The target was an acyl-CoA thioesterase from the Terrabacteria group.

Target sequence: MDIVPVTTRHLVKNADLNHHGTLFAGRMAEWFVETGLMAAAAFIPVENIVCLNIHNMVFKKPVQLGEIVKFTGKIVLAGRTSLIANICMRVGDTEIVNGFITYVNVGKNGRPIPHNVVIEATREEDIALQEQAKKLHR

Starting minibinder sequence: SLRIDASFPPFYEAELSGEEAERLVEELVREARAEGYDVEVSVTADSFDPDDVEAVRRLLAAALSQYRRRRRSS

In silico complex, binder last:
């Protein structure tokens, strides 16, 4: 089965701007984590998901008022109790943010519990992302 | 334990020294630890801006939101 991404989109409004007049990095951070959570929530109940790690999150370029940002989030690796998401933010063809988040499936006591999620990467891009995620998963 | 690793390229002229930015990030981590969360943050930047520190604040808040929600439910 192919990996299917979750997509979110946001219009940059005046309320989203920092003191330099560009998209507030804190707003990008909020949207980044939200998109990753939505990707994980497609596989396990959202109330069972906690964030363990945000890895290699790189802010590459500022974003201007009125631009439409597109986040793509997808689960690229499943461990025994964990899911690793890749999240990418773009404006048009330009990559703005990229990073990985490790989520853990937890029980009512807050301890990690196994899930039965299987992730198959068949596209070359997804295989490469899975290999990157394997280096994060130890 | 929650770990955050983020990198901020220089978009602007630096408004914060590296020492000042490190201190501000350490304050954010200390606040989270005082609430009982095991948190570690690693930030890389060539020059620092208040926007970068606030981005760390929002990353922490967003990442901790599910932990906080679960505490309220228990």
């Amino acid at each position: 089965m192919d990996i299917v991404p979750v997509t979110t989109r946001h219009l940059v409004k005046n309320a989203d701007l920092n003191h330099h007049g560009t998209l507030f990095a804190g707003r990008m951070a909020e949207w980044f984590v939200e998109t990753g959570l939505m990707a994980a929530a497609a596989f396990i109940p959202v109330e069972n998901i906690v964030c363990l790690n945000i890895h290699n999150m790189v802010f590459k370029k500022p974003v201007q008022l009125g631009e439409i940002v597109k986040f793509t989030g997808k689960i690229v690796l499943a461990g025994r109790t964990s899911l690793i998401a890749n999240i990418c933010m773009r404006v048009g063809d330009t990559e703005i943010v990229n990073g990985f988040i490790t989520y853990v499936n937890v029980g009512k006591n807050g301890r990690p519990i196994p899930h039965n999620v299987v992730i198959e990467a068949t596209r070359e891009e997804d295989i490469a992302l899975q290999e990157q995620a394997k280096k994060l998963h130890r | 334990s929650l770990r955050i690793d983020a990198s901020f390229p220089p978009f602007y002229e630096a408004e914060l020294s590296g020492e000042e930015a490190e201190r501000l990030v350490e304050e954010l981590v200390r606040e989270a630890r005082a609430e009982g969360y095991d948190v570690e943050v690693s930030v890389t930047a060539d020059s620092f801006d208040p926007d970068d520190v606030e981005a760390v604040r929002r990353l922490l808040a967003a990442a901790l939101s599910q932990y906080r929600r679960r505490r309220r439910s228990s």

All structures and binding effects described here were computed rather than measured.

The first design introduced A6V and Q66M and was predicted to stabilize binding. On the binder's first strand, Ala6 had only grazed target Met57, whereas valine rested against Met57 and Phe59. On its second helix, Met66 gave up glutamine's hydrogen bonds to the backbone of target Val46 and Ile49 but added contact with Cys51 and Tyr103, while binder Arg69 took over those bonds. Both new side chains plausibly suited their nonpolar surroundings, and this design became the reference.

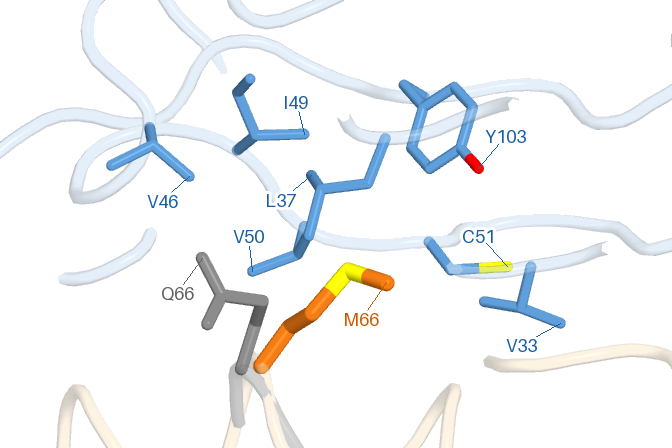
Q66M near target Leu37, Val50, Cys51 and Tyr103, with the old side chain gray, the new one orange and target residues blue. These views use one predicted model apiece and draw its polar contacts as dashes; the text counts only contacts that most of the models share.

Together, D5N, D51S, M66L and Y67F pushed predicted binding sharply downward. No reliable pose emerged, so the cause could not be located. In the reference, binder Asp51 had hydrogen-bonded to target Asn18 and Ala25, and Tyr67 to the backbone of Cys51.

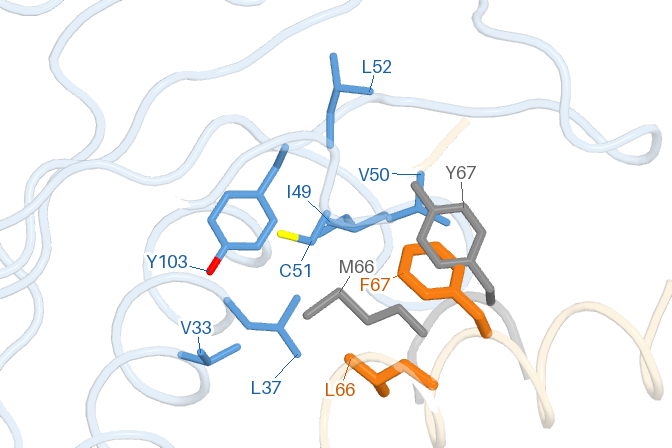
M66L and Y67F, overlaid on the reference pose, near target Leu37, Val50 and Cys51.

With I4W, D5V and P9W, binding was expected to be far weaker than the reference's. Binder Ile4 had lain against target Ile54, and Pro9 against Phe59 and Lys60. Bulky tryptophans may have crowded the paired strands, but the complex was too uncertain to tell.

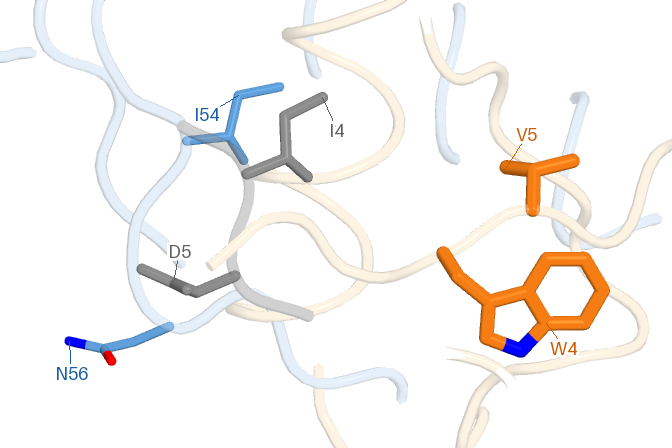
I4W and D5V, overlaid on the reference pose, beside target Ile54 and Asn56.

Placed in the reference, S1Y and A55D shifted computed binding very unfavorably, leaving no dependable pose. Binder Ser1 had been peripheral, but Ala55 had sat against target Ala25, where burying a carboxylate could be costly.

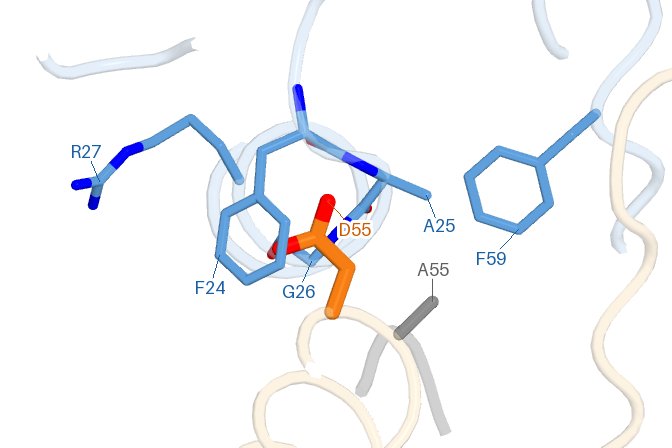
A55D, overlaid on the reference pose, near target Phe24, Ala25 and Phe59.

The next design combined V6P, F8L, E15D and A55L, and its modelled hold on the target was much looser. Binder Val6 and Phe8 had both touched target Phe59. Proline lacks a backbone amide hydrogen and may have distorted the strand, although the unresolved pose left every substitution suspect.

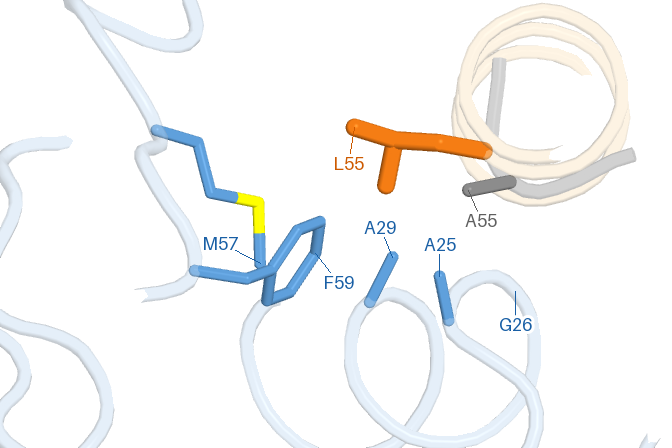
A55L near target Ala25, Met57 and Phe59.

In silico, R58M, A62L, Y67E and R70V left affinity about unchanged. The binder lost Arg58's salt bridge to target Glu30 and the hydrogen bonds of Tyr67 and Arg70. New nonpolar contacts may have compensated: Met58 reached target Ala29, Leu62 reached Glu30 and Val70 reached Val50. The reference was retained.

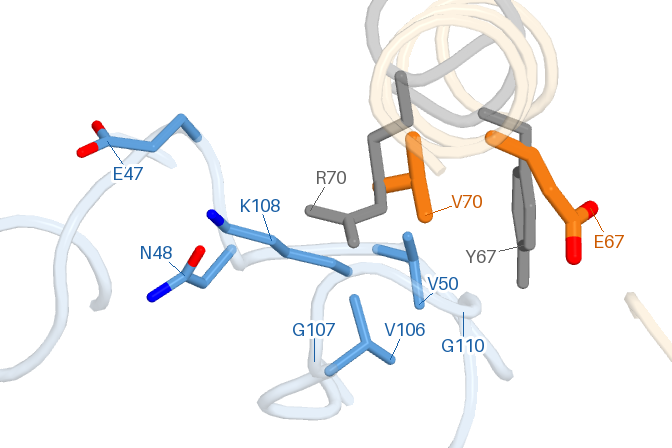
R70V and Y67E near target Glu47, Val50 and Val106.

The substitutions S1R, S7K and S74Q were predicted to be neutral for binding. Binder Lys7 preserved serine's bonds to target Met57 and Phe59, which run through the backbone, and both new termini merely brushed the target. Binder Asp5 lost its bond to Asn56.

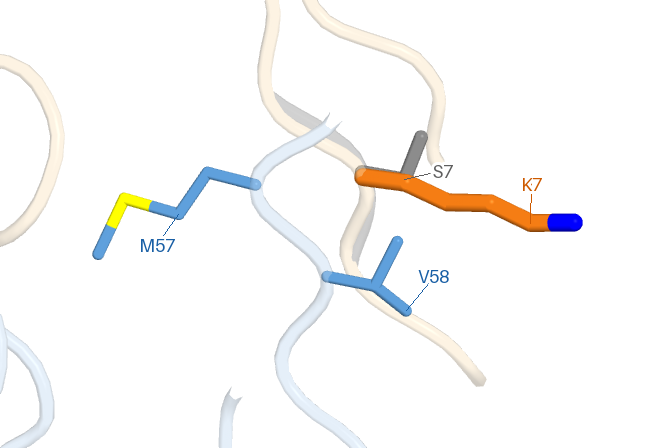
S7K beside target Met57 and Val58.

Y12W, D49V and P50R drove predicted binding steeply downward. Binder Tyr12 had hydrogen-bonded to target Thr22, Asp49 had bonded to His20, and Pro50 had rested against His19. None of the replacements kept a stable contact, and binder Glu15 and Asp51 also lost hydrogen bonds, suggesting that this polar target loop had been released.

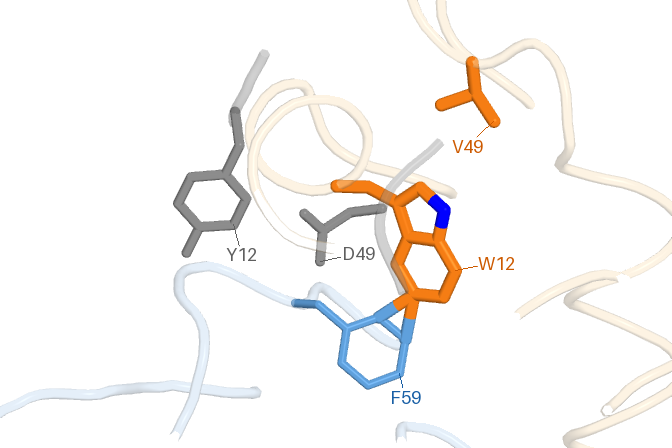
Y12W and D49V with target Phe59, the reference binder overlaid on the new pose.

For E15R, D49E and A62K, weaker binding than the reference's was expected. Binder Glu49 still engaged target His20, and Lys62 gained a salt bridge to Glu34. However, Arg15 lost glutamate's bond to target His19, and binder Asp51 lost its bonds to Asn18 and Ala25, which apparently outweighed the gain.

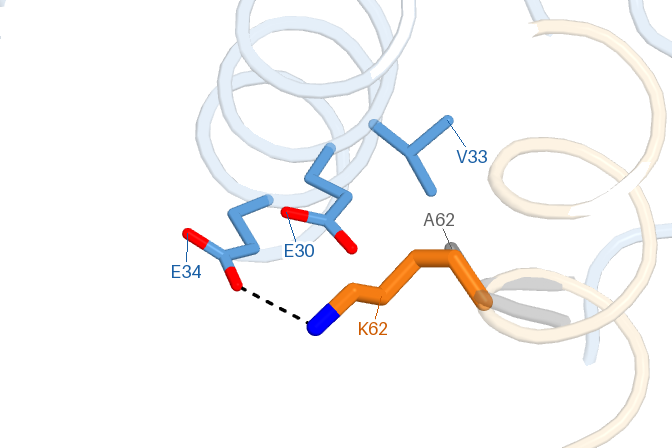
A62K near target Glu30, Val33 and Glu34.

Introducing S1K, S7K and E15P shifted modelled binding unfavorably. Binder positions 1 and 7 kept their contacts, but Pro15 made no bond to target His19. Since a similar design retaining Glu15 had been neutral, the proline was the likeliest cause.

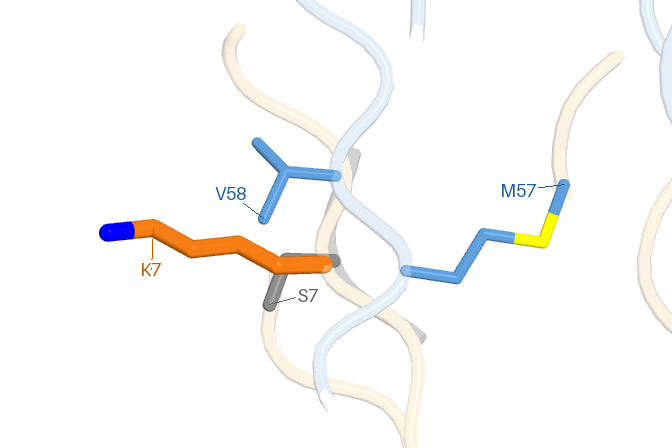
S7K alongside target Met57 and Val58.

With R3Y, V6I, R58K and A62I, the predicted hold was looser. Binder Tyr3 and Ile6 preserved the strand's contacts, and Ile62 added target Glu30. Lys58 lost arginine's salt bridge to Glu30 and its contact with Phe24, though Met58 had lost both in a neutral design. Binder Met66 also slipped from target Tyr103. No single cause stood out.

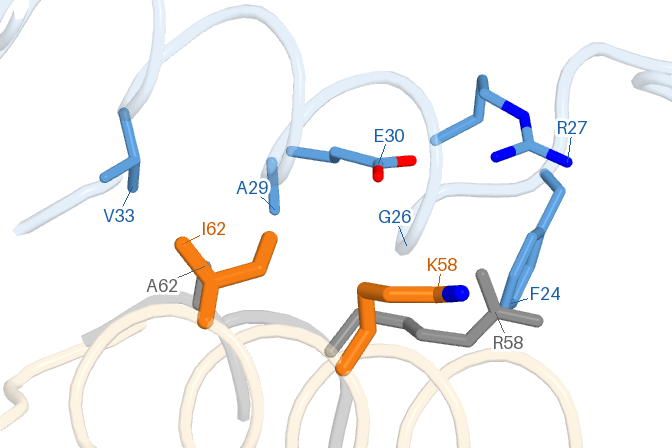
R58K and A62I near target Phe24, Glu30 and Val33.

By computation, S7K, P9L and S74Q raised affinity. Unlike proline, binder Leu9 could donate a backbone hydrogen bond, and it paired with target Phe59 while lying against Val58 and Lys60. Binder Gln74 bonded to the backbone of target Lys108. Because the other two substitutions had appeared in a neutral design, extension of the strand pairing by Leu9 was the likeliest explanation. This design became the reference.

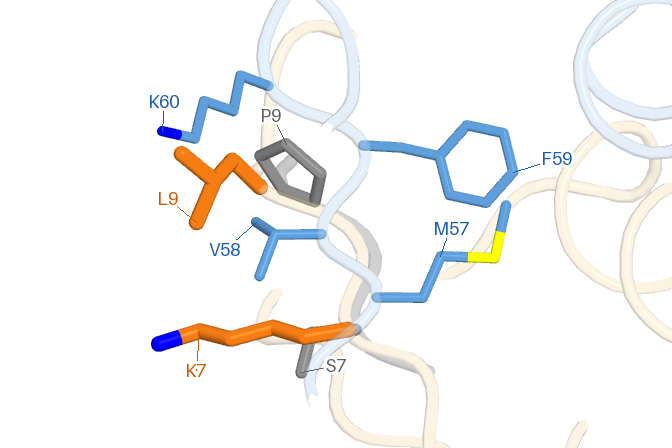
S7K and P9L along target Met57, Val58, Phe59 and Lys60.

The pair R58E and S73R was computed to be neutral for binding. At binder position 58, the salt bridge with target Glu30 became a like-charge approach, but a similar repulsion from Arg27 disappeared, and Arg73 reached target Glu47. These effects may have cancelled, and neither substitution was adopted here.

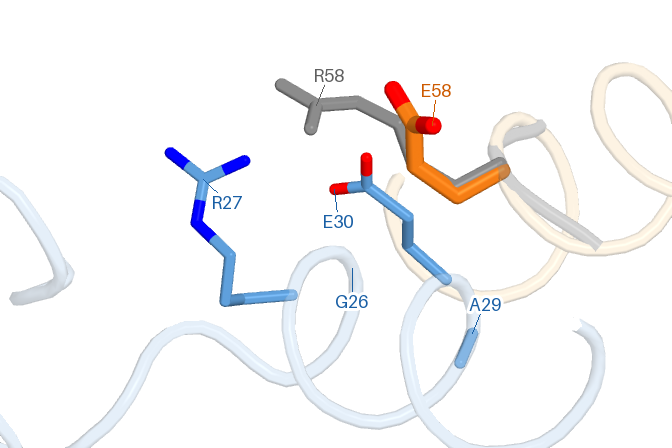
R58E near target Gly26, Arg27 and Glu30.

S1R, E15P, A61R and R70V sent predicted binding far downward. Binder Pro15 again lacked the bond to target His19, while Val70 kept contact with Val106 but lost arginine's bonds to the backbone of Glu47 and Gly107. Arg1 and Arg61 added no contact. The combined loss of polar anchors may have been responsible.

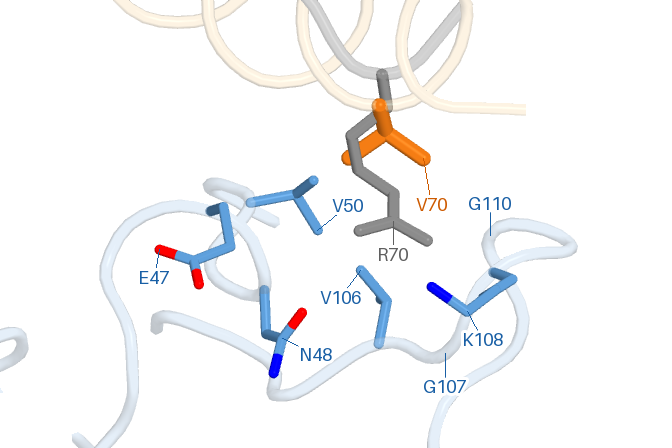
R70V near target Glu47, Val106 and Gly107.

For L9Y, Y12H, E15T and R69V, binding was expected to be much weaker than the reference's. Binder Tyr9 reproduced leucine's contacts, and Val69 gave up only a marginal one. His12 and Thr15, however, lost the hydrogen bonds to target Thr22 and His19, again implicating the polar loop.

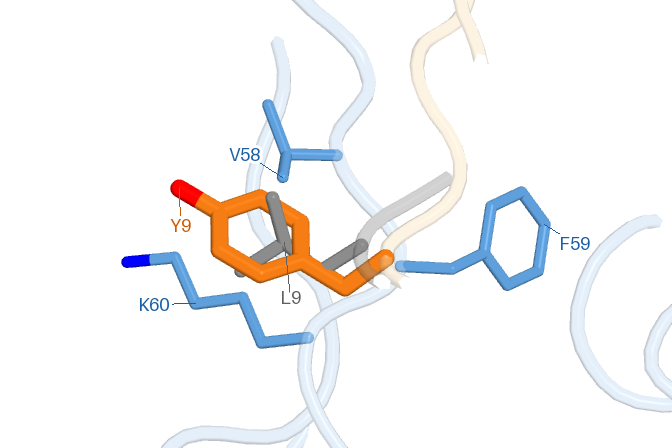
L9Y beside target Val58, Phe59 and Lys60.

Placed in the reference, L28M, D52Q, R70V and S73R shifted predicted binding favorably. Binder Val70 remained against target Val106, while Arg73 bonded to Asn48 and the backbone of Glu47, perhaps replacing the anchor that Arg70 had supplied. Binder Tyr12 gained a bond to target Asn18, and Gln74 to Asn109. Met28 and Gln52 of the binder made no lasting target contact, so any contribution from them went unexplained. All four were carried into the new reference.

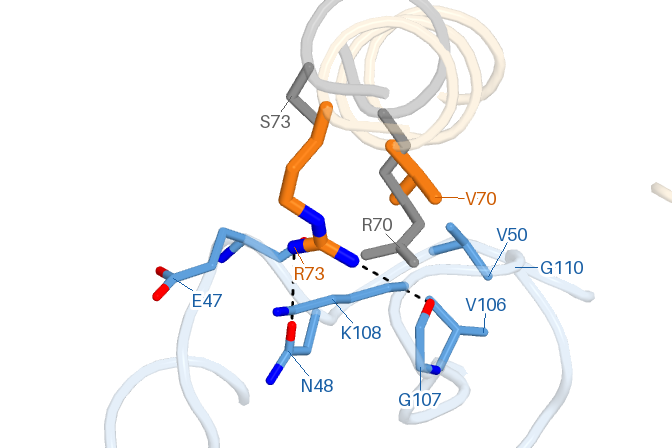
R70V and S73R near target Glu47, Asn48 and Val106.

With S1M and Y67E, the modelled hold was neither tighter nor looser. Binder Met1 stayed peripheral, and Glu67 lost tyrosine's bond to target Cys51 and most of its contact with Val50. The contacts did not explain this tolerance.

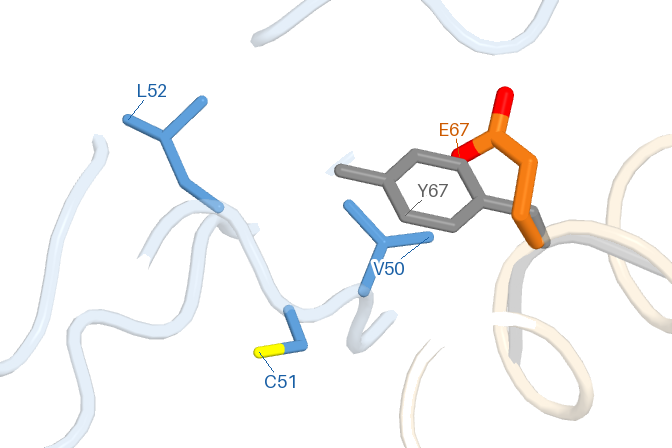
Y67E near target Val50, Cys51 and Leu52.

In silico, D5H and A55M did not appreciably alter affinity. Binder Met55 reached beyond target Ala25 to Met28, Met57 and Phe59, showing that a flexible nonpolar side chain could fit. Binder His5 touched target His55 but lost the backbone bond to Met57, and Val6 lost Phe59, possibly offsetting the gain. The reference stood.

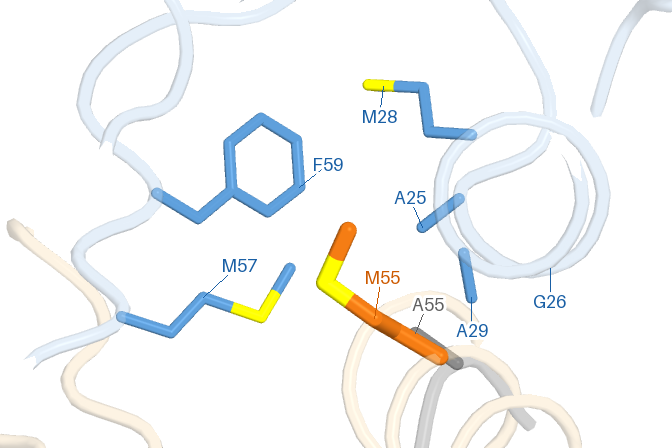
A55M near target Ala25, Met28, Met57 and Phe59.

Y12W, E15S and D51I were predicted to destabilize binding. Binder Trp12 lost the bonds to target Asn18 and Thr22, and Ser15 the bond to His19. Ile51 still touched Asn18 and Phe24 but could not reproduce aspartate's hydrogen bonds, so nonpolar contact seemed a poor replacement here.

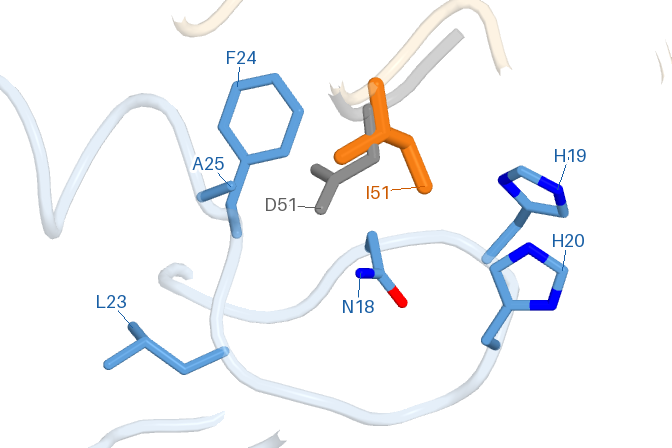
D51I near target Asn18, His19, Phe24 and Ala25.

The best design overall therefore carried A6V, S7K, P9L, L28M, D52Q, Q66M, R70V, S73R and S74Q. It was predicted to bind far better than the starting design, with a confidently modelled interface.

Final sequence: SLRIDVKFLPFYEAELSGEEAERLVEEMVREARAEGYDVEVSVTADSFDPDQVEAVRRLLAAALSMYRRVRRRQ

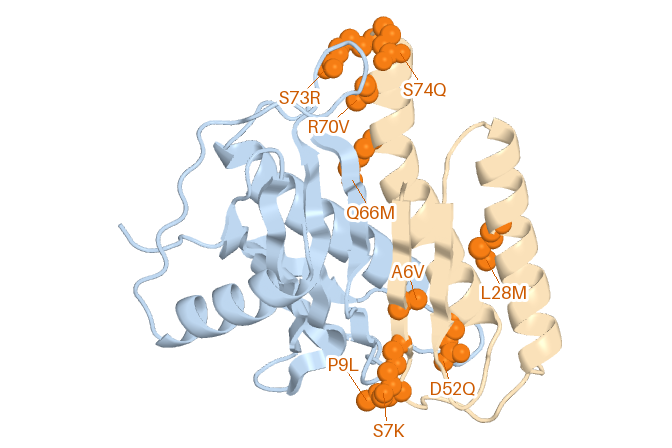
The final complex, with the target pale blue, the binder pale orange and side chains that differ from the start as orange spheres.

The predictions favored a binder whose residues 3 to 9 paired, backbone to backbone, with the target strand from Leu52 to Phe59. Valine at 6, phenylalanine at 8 and 11, and leucine at 9 supplied nonpolar cover around target Met57 to Pro62. Proline within this strand appeared best avoided.

The target loop from Asn18 to Thr22 appeared to need hydrogen-bonding partners, supplied by binder Tyr12, Glu15, Asp49 and Asp51. Every design that replaced Tyr12, Glu15 or Asp51 had weaker predicted binding, although always alongside other substitutions, so shortening these side chains or removing their polar groups was disfavored.

Along the binder's second helix, the predictions favored nonpolar side chains at 55, 59 and 66, with Met66 against target Leu37, Val50, Cys51 and Tyr103, and cautioned against charge at 55. Val70 fared best with Arg73 bonding to target Glu47 and Asn48. Binder positions 1, 7, 58, 62 and 67 appeared more permissive.